The target is mite group 2 allergen Der f 2, from Dermatophagoides farinae.

Target sequence: DQVDVKDCANNEIKKVMVDGCHGSDPCIIHRGKPFTLEALFDANQNTKTAKIEIKASLDGLEIDVPGIDTNACHFMKCPLVKGQQYDIKYTWNVPKIAPKSENVVVTVKLIGDNGVLACAIATHGKIRD

Starting minibinder sequence: MKLEEYLEFLKNSKSPIYQRIYAKGLRDEKEVKESNGGPDAELSEKEKKQAEEFLIAFIKAAQ

Backbone model:
Amino acid sequence: DQVDVKDCANNEIKKVMVDGCHGSDPCIIHRGKPFTLEALFDANQNTKTAKIEIKASLDGLEIDVPGIDTNACHFMKCPLVKGQQYDIKYTWNVPKIAPKSENVVVTVKLIGDNGVLACAIATHGKIRD
Amino acid sequence: MKLEEYLEFLKNSKSPIYQRIYAKGLRDEKEVKESNGGPDAELSEKEKKQAEEFLIAFIKAAQ
């Protein structure tokens, strides 16, 4: 279902959806299982490339999340055309050894050839078994 | 550097934040071993690599 996120760019993201999660309710990320996120956003630039940057705040430290395929073009059709809406769908196979946390804050940026495409902050995530 | 060497580095550090990372690394390793069949079970090579990547990320963030 649709989940609440905070915008950190210029409201390019129109909708974020996570199966099994809703609104501002706790959203559980299960270690060792797939976790799928889908987002609709309006492209603010013409760009041939798109990079995913993910930072997570865990236990008071903000880390670059390892094991992410940072080429967003693997998960949506590139090139992007300014003014068009795109649907990106990413599945993270959560490592069994991922750190558990009851207070996960994730910042996700998409970055194109000409700057930030989109930015969202998710504050309702929890990493559990 | 291998997982065991990262854990030894953290274990021997006087830094409180590195000691926190060490303690979490031990707990996470123990939990996965229990899932794999008990305290004598081994982490797979993939699990070791992923554990190293997370430890590196925490060490870097703590610097």

All structures and binding effects here are model predictions, so experiments might show something different.

Problem 1. With the starting binder as the reference, does the D28T+K30R design lose affinity for the target?

Solution. No, it is predicted to gain affinity. Asp28, on binder helix 2, only grazes the target, whereas Thr28 rests against target Ile97, which binder Phe54 now also reaches. Position 30 makes no lasting contact as lysine or arginine. Removing a charge beside a nonpolar side chain plausibly helps, though neither edit is tested alone. This design becomes the reference.

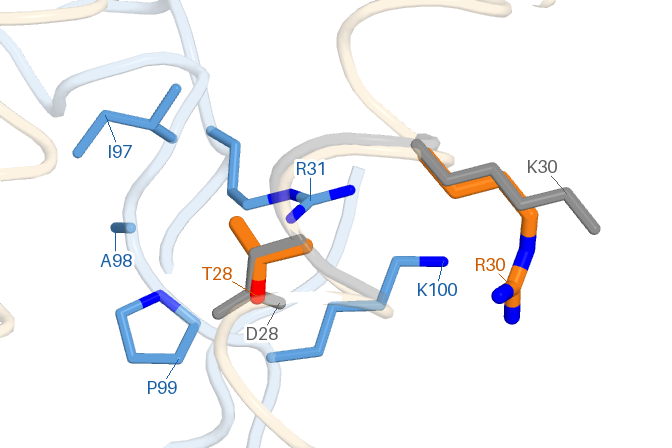
D28T+K30R, with old side chains in gray, new ones in orange, and target residues, including Arg31, Ile97 and Pro99, in blue. Throughout, dashed lines are the polar contacts of just the one model drawn; the text goes by what most predictions agree on, which may be fewer bonds.

Problem 2. Does S35W+F54S do anything to binding at all?

Solution. Yes, it greatly weakens predicted binding. Binder Phe54, on helix 3, lies across a nonpolar patch that includes target Ile63, Pro66, Ile97 and Pro99, while Ser35 on helix 2 just brushes target Lys96. The edited binder has no reliable placement. A small, polar serine probably cannot cover that patch, although the bulky tryptophan may also contribute.

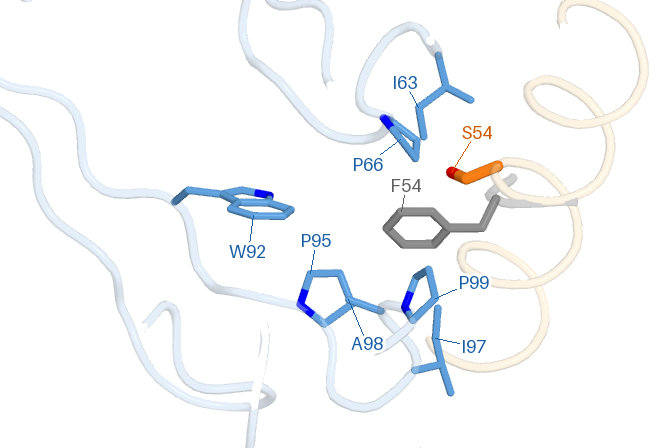
F54S, overlaid on the reference pose, with target Ile63, Pro66, Ile97 and Pro99.

Problem 3. After K24M+R30K+F54V, how well does this binder bind?

Solution. Probably less well than before, and its modelled position is uncertain. Methionine cannot keep the salt bridge from binder Lys24 to target Asp59, and valine has much less reach than Phe54 over the nonpolar patch. Binder Arg30 has no stable contact to lose. This design alone cannot separate the effects.

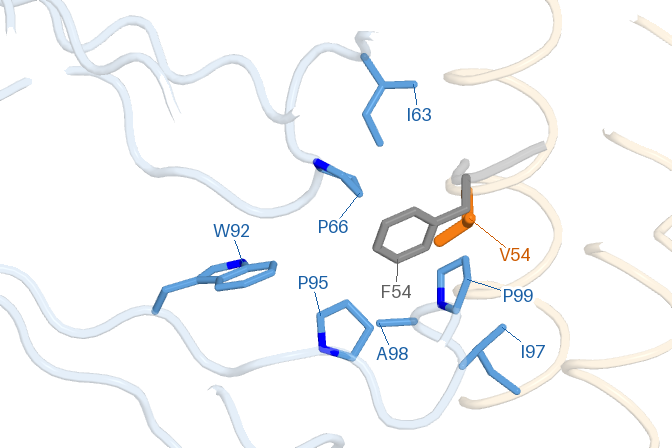
F54V with target Ile63, Pro66, Ile97 and Pro99.

Problem 4. Does the V32T+A61Y design retain, exceed or fall short of the reference's binding?

Solution. It is predicted to retain it. On helix 2, Thr32 keeps valine's contact with target Ile97 and trades target Lys96 for a hydrogen bond to target Arg31. On helix 3, Tyr61 lies along target Glu62, Ile63 and Asp64, where alanine hardly reaches. However, binder Glu31 loses its salt bridges to target Arg31 and Lys100, so gains and losses may cancel. Neither edit is kept.

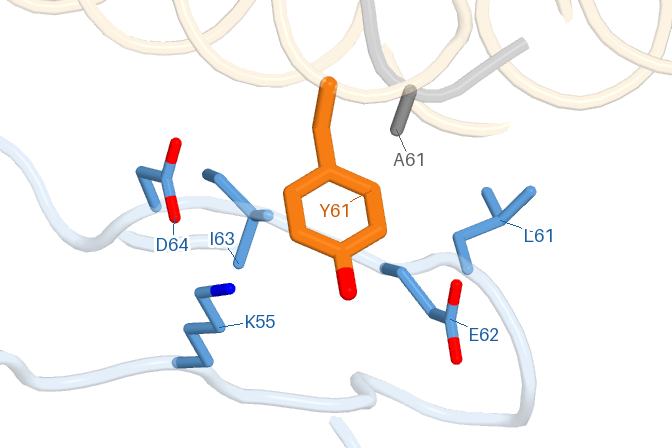
A61Y with target Glu62, Ile63 and Asp64.

Problem 5. Can you tell whether I21V+A51T+F58L damages the interface?

Solution. Yes, predicted binding suffers badly, and no dependable arrangement emerges. In the reference, binder Ile21 touches target Leu61, binder Ala51 touches target Ile97, and binder Phe58 meets target Leu58, Leu61, Ile63 and Pro99. Shrinking two nonpolar side chains while enlarging a third may spoil the fit of helices 2 and 3, but no single edit can be blamed.

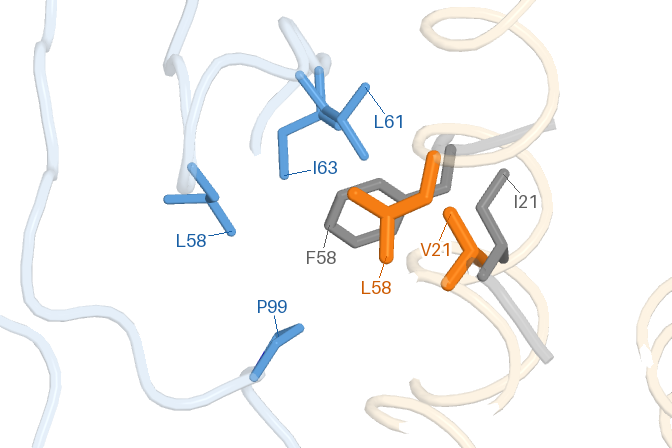
I21V+F58L with target Leu58, Leu61, Ile63 and Pro99.

Problem 6. Does E31D+F54R+A61E disrupt the binder's association with the target?

Solution. Yes, modelled association is severely disrupted, leaving no trustworthy pose. Arginine puts a charge where binder Phe54 covers nonpolar surface, which is probably costly. E31D also shortens the side chain that pairs with target Arg31 and Lys100, and A61E adds an acid near target Glu62. Any of these could contribute.

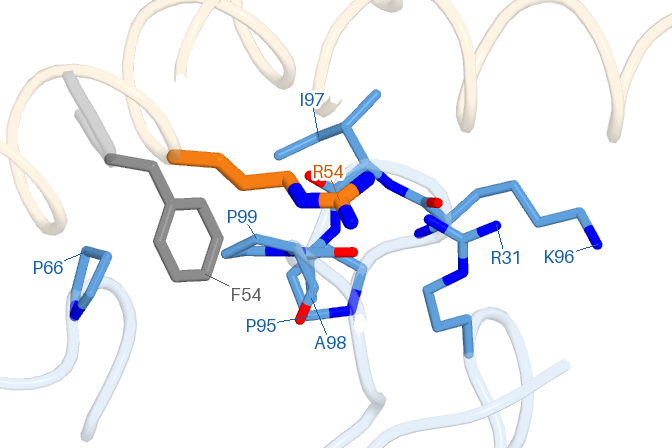
F54R, overlaid on the reference pose, with target Pro66, Pro95, Ile97 and Pro99.

Problem 7. Does the K24M design lose affinity for the target?

Solution. No, its computed affinity rises. Lys24, on helix 2, forms a salt bridge with target Asp59 and a hydrogen bond to the backbone of target Lys100. Methionine gives up both but stays against target Pro99, and binder Ala61 settles onto target Ile63. Lysine's polar bonds may not repay the cost of shielding its charge from water. K24M joins the reference, and F54V becomes the likelier cause of the loss in Problem 3.

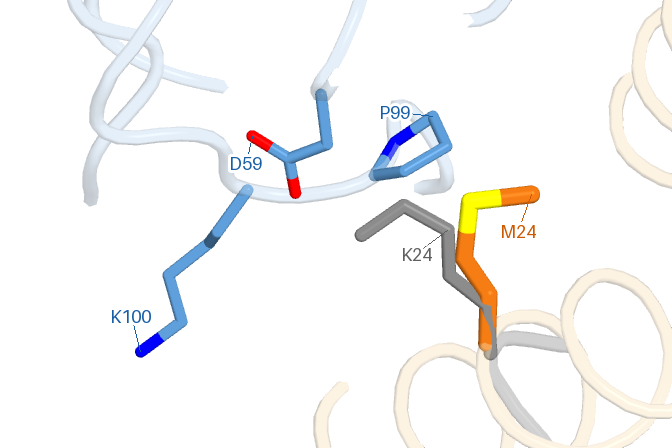
K24M with target Asp59, Pro99 and Lys100.

Problem 8. Does N36Y do anything to binding at all?

Solution. Yes, it is predicted to weaken it sharply. Asn36, on helix 2, has no persistent target contact. Tyr36 leans on target Lys96, and binder Arg27 gains a salt bridge to target Asp59. These additions do not explain the loss, and show that more contact need not mean a better design.

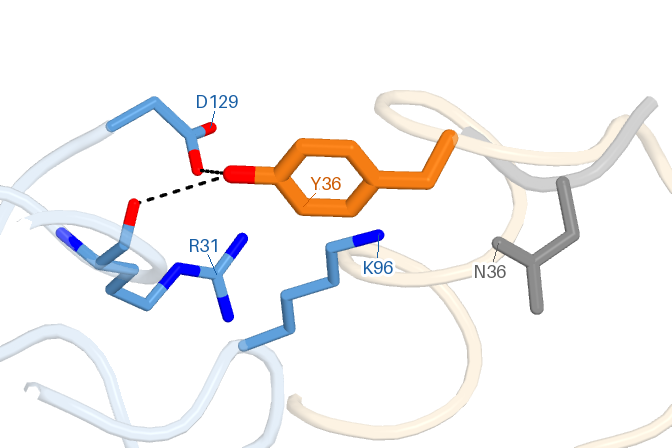
N36Y with target Arg31, Lys96 and Asp129.

Problem 9. After T28N+E47D, how well does this binder bind?

Solution. About as well as before, by prediction. Asn28 stays against target Ile97 and adds a hydrogen bond to its backbone, while position 47 on helix 3 only skims the target with either acid. Binder Phe54 loses target Ile97 and binder Ala61 loses target Ile63, perhaps offsetting the new bond. The reference is unchanged.

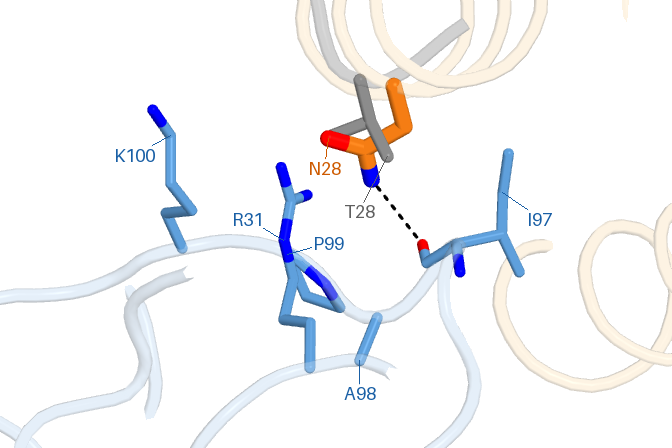
T28N with target Arg31, Ile97 and Pro99.

Problem 10. Does the T28N+N36Y+I56T design retain, exceed or fall short of the reference's binding?

Solution. It is expected to fall short. Binder Asn28 adds hydrogen bonds to target Arg31 and the Ile97 backbone, binder Tyr36 again meets target Lys96, and position 56 has no regular target partner before or after. N36Y is the main suspect, given its effect alone, though the contacts offer no clear reason.

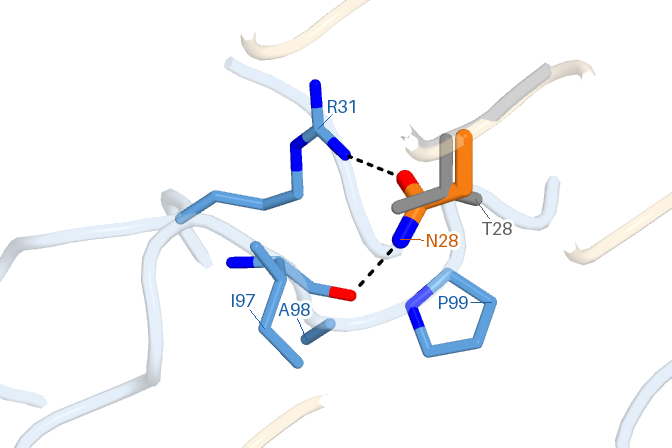
T28N with target Arg31, Ile97, Ala98 and Pro99.

Problem 11. Can you tell whether F9M+T28I+F58L damages the interface?

Solution. It does not, and predicted binding benefits. Binder Ile28 extends threonine's contact with target Ile97 to Pro99, which plausibly suits this nonpolar loop surface. Binder Leu58 keeps target Leu61 and Ile63 but covers less than phenylalanine, and position 9 on helix 1 stays off the interface.

Elsewhere, binder Arg27 pairs with target Asp59, binder Ser35 hydrogen-bonds to target Arg31, and binder Glu31 leaves that arginine and bonds to the backbone of target Lys100. Credit cannot be divided, but F58L is evidently tolerable here, despite Problem 5. All three edits enter the reference.

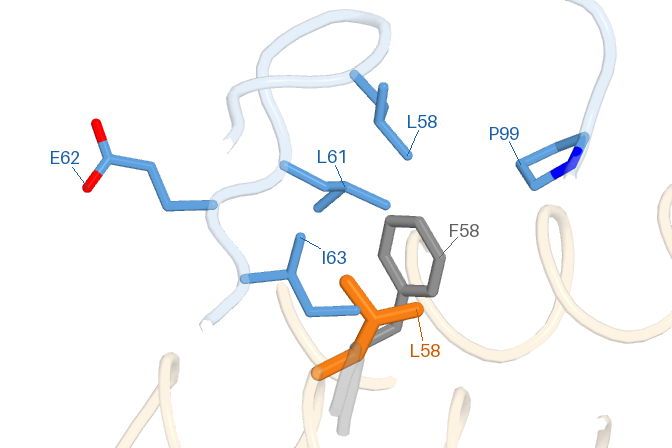
F58L with target Leu58, Leu61, Ile63 and Pro99.

Problem 12. Does E47V+F54V disrupt the binder's association with the target?

Solution. Yes, predicted association is heavily disrupted, with no settled binding mode. In the reference, binder Glu47 now rests on target Ile97, and binder Phe54 spans target Leu58, Ile63, Pro66, Ile97 and Pro99. E47V may matter, but another loss with Val54 suggests that this position needs size as well as nonpolar character.

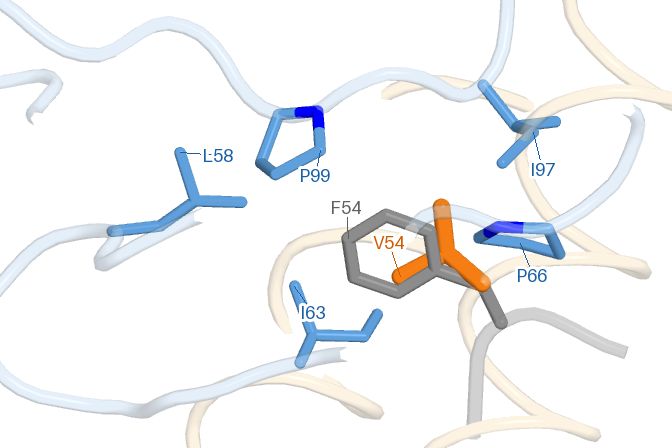
F54V, overlaid on the reference pose, with target Leu58, Ile63, Pro66, Ile97 and Pro99.

Problem 13. Does the Y6I+K46L design lose affinity for the target?

Solution. No, it gains predicted affinity. Neither position 6 on helix 1 nor position 46 on helix 3 holds a target contact before or after, so contacts do not explain the gain. The nonpolar replacements might stabilize the binder's own fold. This design becomes the reference.

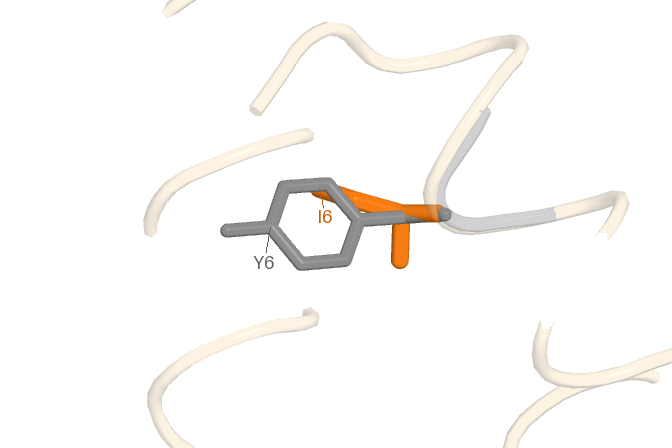
Y6I, with no target residue near enough to be drawn.

Problem 14. Does E34L+E47N do anything to binding at all?

Solution. Yes, computed binding is much weaker, and the binder cannot be placed with confidence. In the reference, Glu34 on helix 2 scarcely meets target Lys100, while binder Glu47 lies against target Ile97. Removing two acids near the target's Lys96 and Lys100 might reduce attraction, but these modest contacts do not fully explain so large a loss.

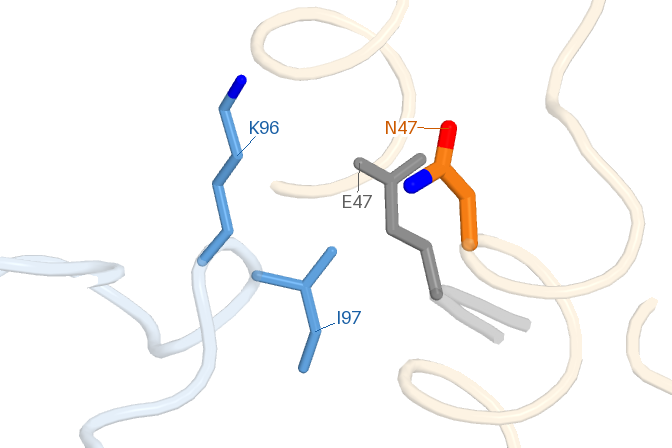
E47N with target Lys96 and Ile97.

Problem 15. After E31F+A61G, how well does this binder bind?

Solution. Probably far less well than before, with no convincing modelled complex. Binder Glu31 lies against target Lys100 and hydrogen-bonds to its backbone, a bond that phenylalanine's side chain cannot make. Binder Ala61 has little contact to lose, but glycine may loosen the end of helix 3. Either change could be responsible.

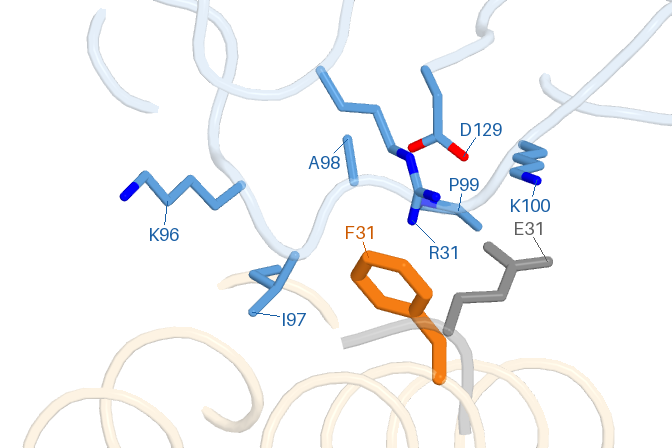
E31F with target Arg31, Lys100 and Asp129.

Problem 16. Does the R20H design retain, exceed or fall short of the reference's binding?

Solution. It is predicted to fall far short. Arg20, on helix 2, hydrogen-bonds to the backbone of target Asp59 and lies on target Leu61. His20 still bonds to Asp59, but the backbone bond goes, and both it and binder Met24 lose Leu61. Arginine's length seems to let it secure the loop and cover the neighboring strand at once.

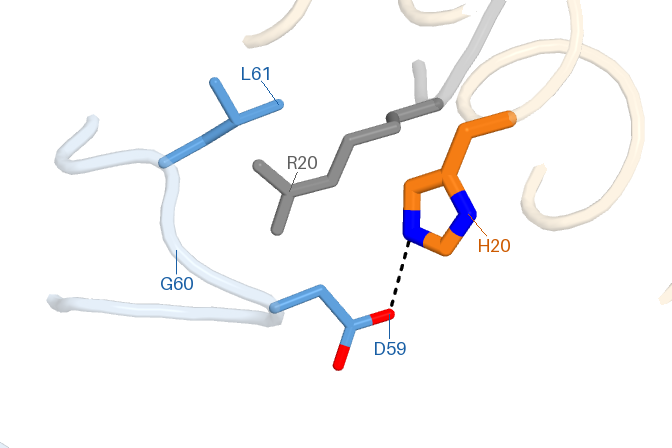
R20H with target Asp59, Gly60 and Leu61.

Problem 17. Can you tell whether F54Y+A57Y damages the interface?

Solution. Yes, binding is expected to suffer greatly, and the new contacts are unresolved. Binder Phe54 and Ala57 sit a helical turn apart, both against target Ile63 and Pro66. Tyr54 may bury a hydroxyl without a partner, and Tyr57 may be too large for the space alanine fills. The two effects are not separated.

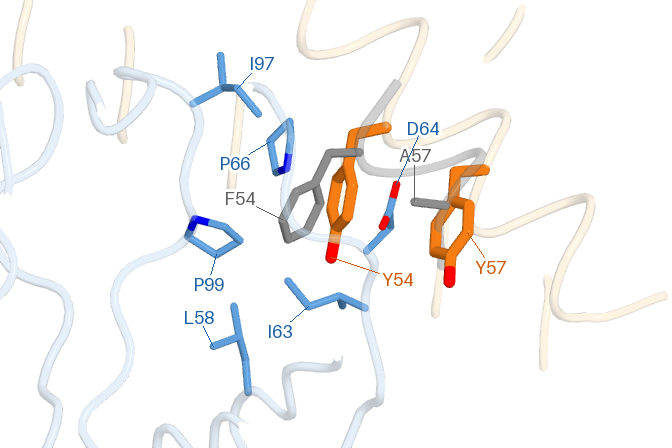
F54Y+A57Y with target Ile63, Asp64, Pro66 and Pro99.

Problem 18. Does R27I+A57G disrupt the binder's association with the target?

Solution. Yes, computed association is strongly disrupted, and no clear pose remains. Isoleucine cannot reproduce binder Arg27's salt bridge to target Asp59 or its hydrogen bond to the backbone of target Lys100. Gly57 removes the methyl group facing target Ile63 and Pro66, and may destabilize helix 3. Both are plausible causes.

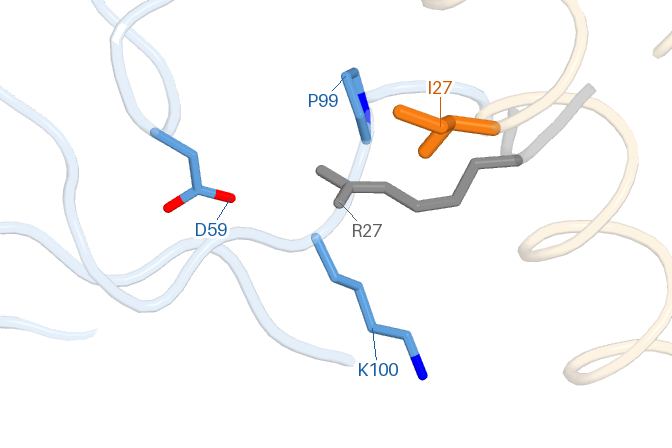
R27I with target Asp59, Pro99 and Lys100.

Problem 19. Does the I28L+E31K+A57M design lose affinity for the target?

Solution. Yes, predicted affinity drops steeply, and the binder's placement is unreliable. E31K puts a positive charge near target Arg31 and Lys100, where repulsion is likely. I28L reshapes the side chain on target Ile97 and Pro99, and A57M may crowd target Ile63 and Pro66. Each edit's share is unknown, and none is kept.

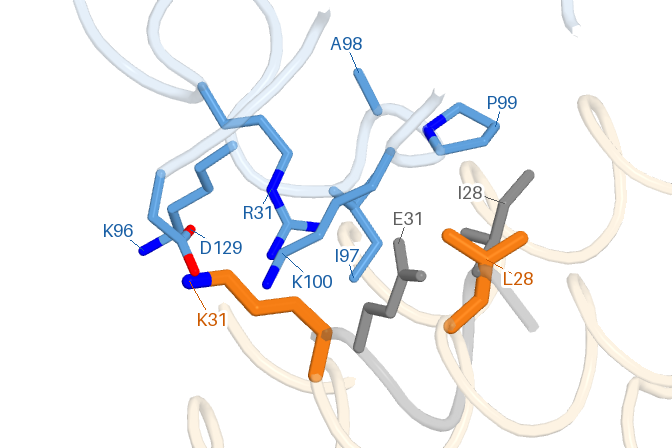
I28L+E31K with target Arg31, Ile97, Pro99 and Lys100.

The best design overall is that of Problem 13, which is predicted to bind far better than the starting binder and differs from it by Y6I+F9M+K24M+D28I+K30R+K46L+F58L.

Final sequence: MKLEEILEMLKNSKSPIYQRIYAMGLRIEREVKESNGGPDAELSELEKKQAEEFLIALIKAAQ

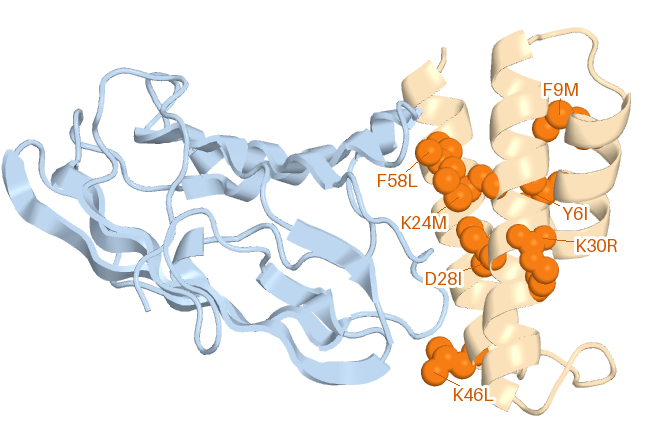
The final complex, with the target in pale blue, the binder in pale orange, and side chains that differ from the start as orange spheres.

For Der f 2, the predictions favor a binder that covers the nonpolar surface formed by target Leu58, Leu61, Ile63, Pro66, Ile97 and Pro99. Binder Phe54 is central, with small Ala57 and nonpolar Leu58 beside it. On helix 2, methionine is favored over lysine at position 24, and the improved designs carry threonine or isoleucine in place of Asp28. At the rim, the predictions favor long polar side chains: binder Arg20 and Arg27 for target Asp59, and binder Arg27 and Glu31 for the backbone of target Lys100.

The clearest edits to avoid are R20H and N36Y, each of which lowers predicted binding alone. With less certainty, because they come with other edits, the predictions also disfavor replacing binder Phe54, Ala57, Arg27 or Glu31, or removing the acid at position 47.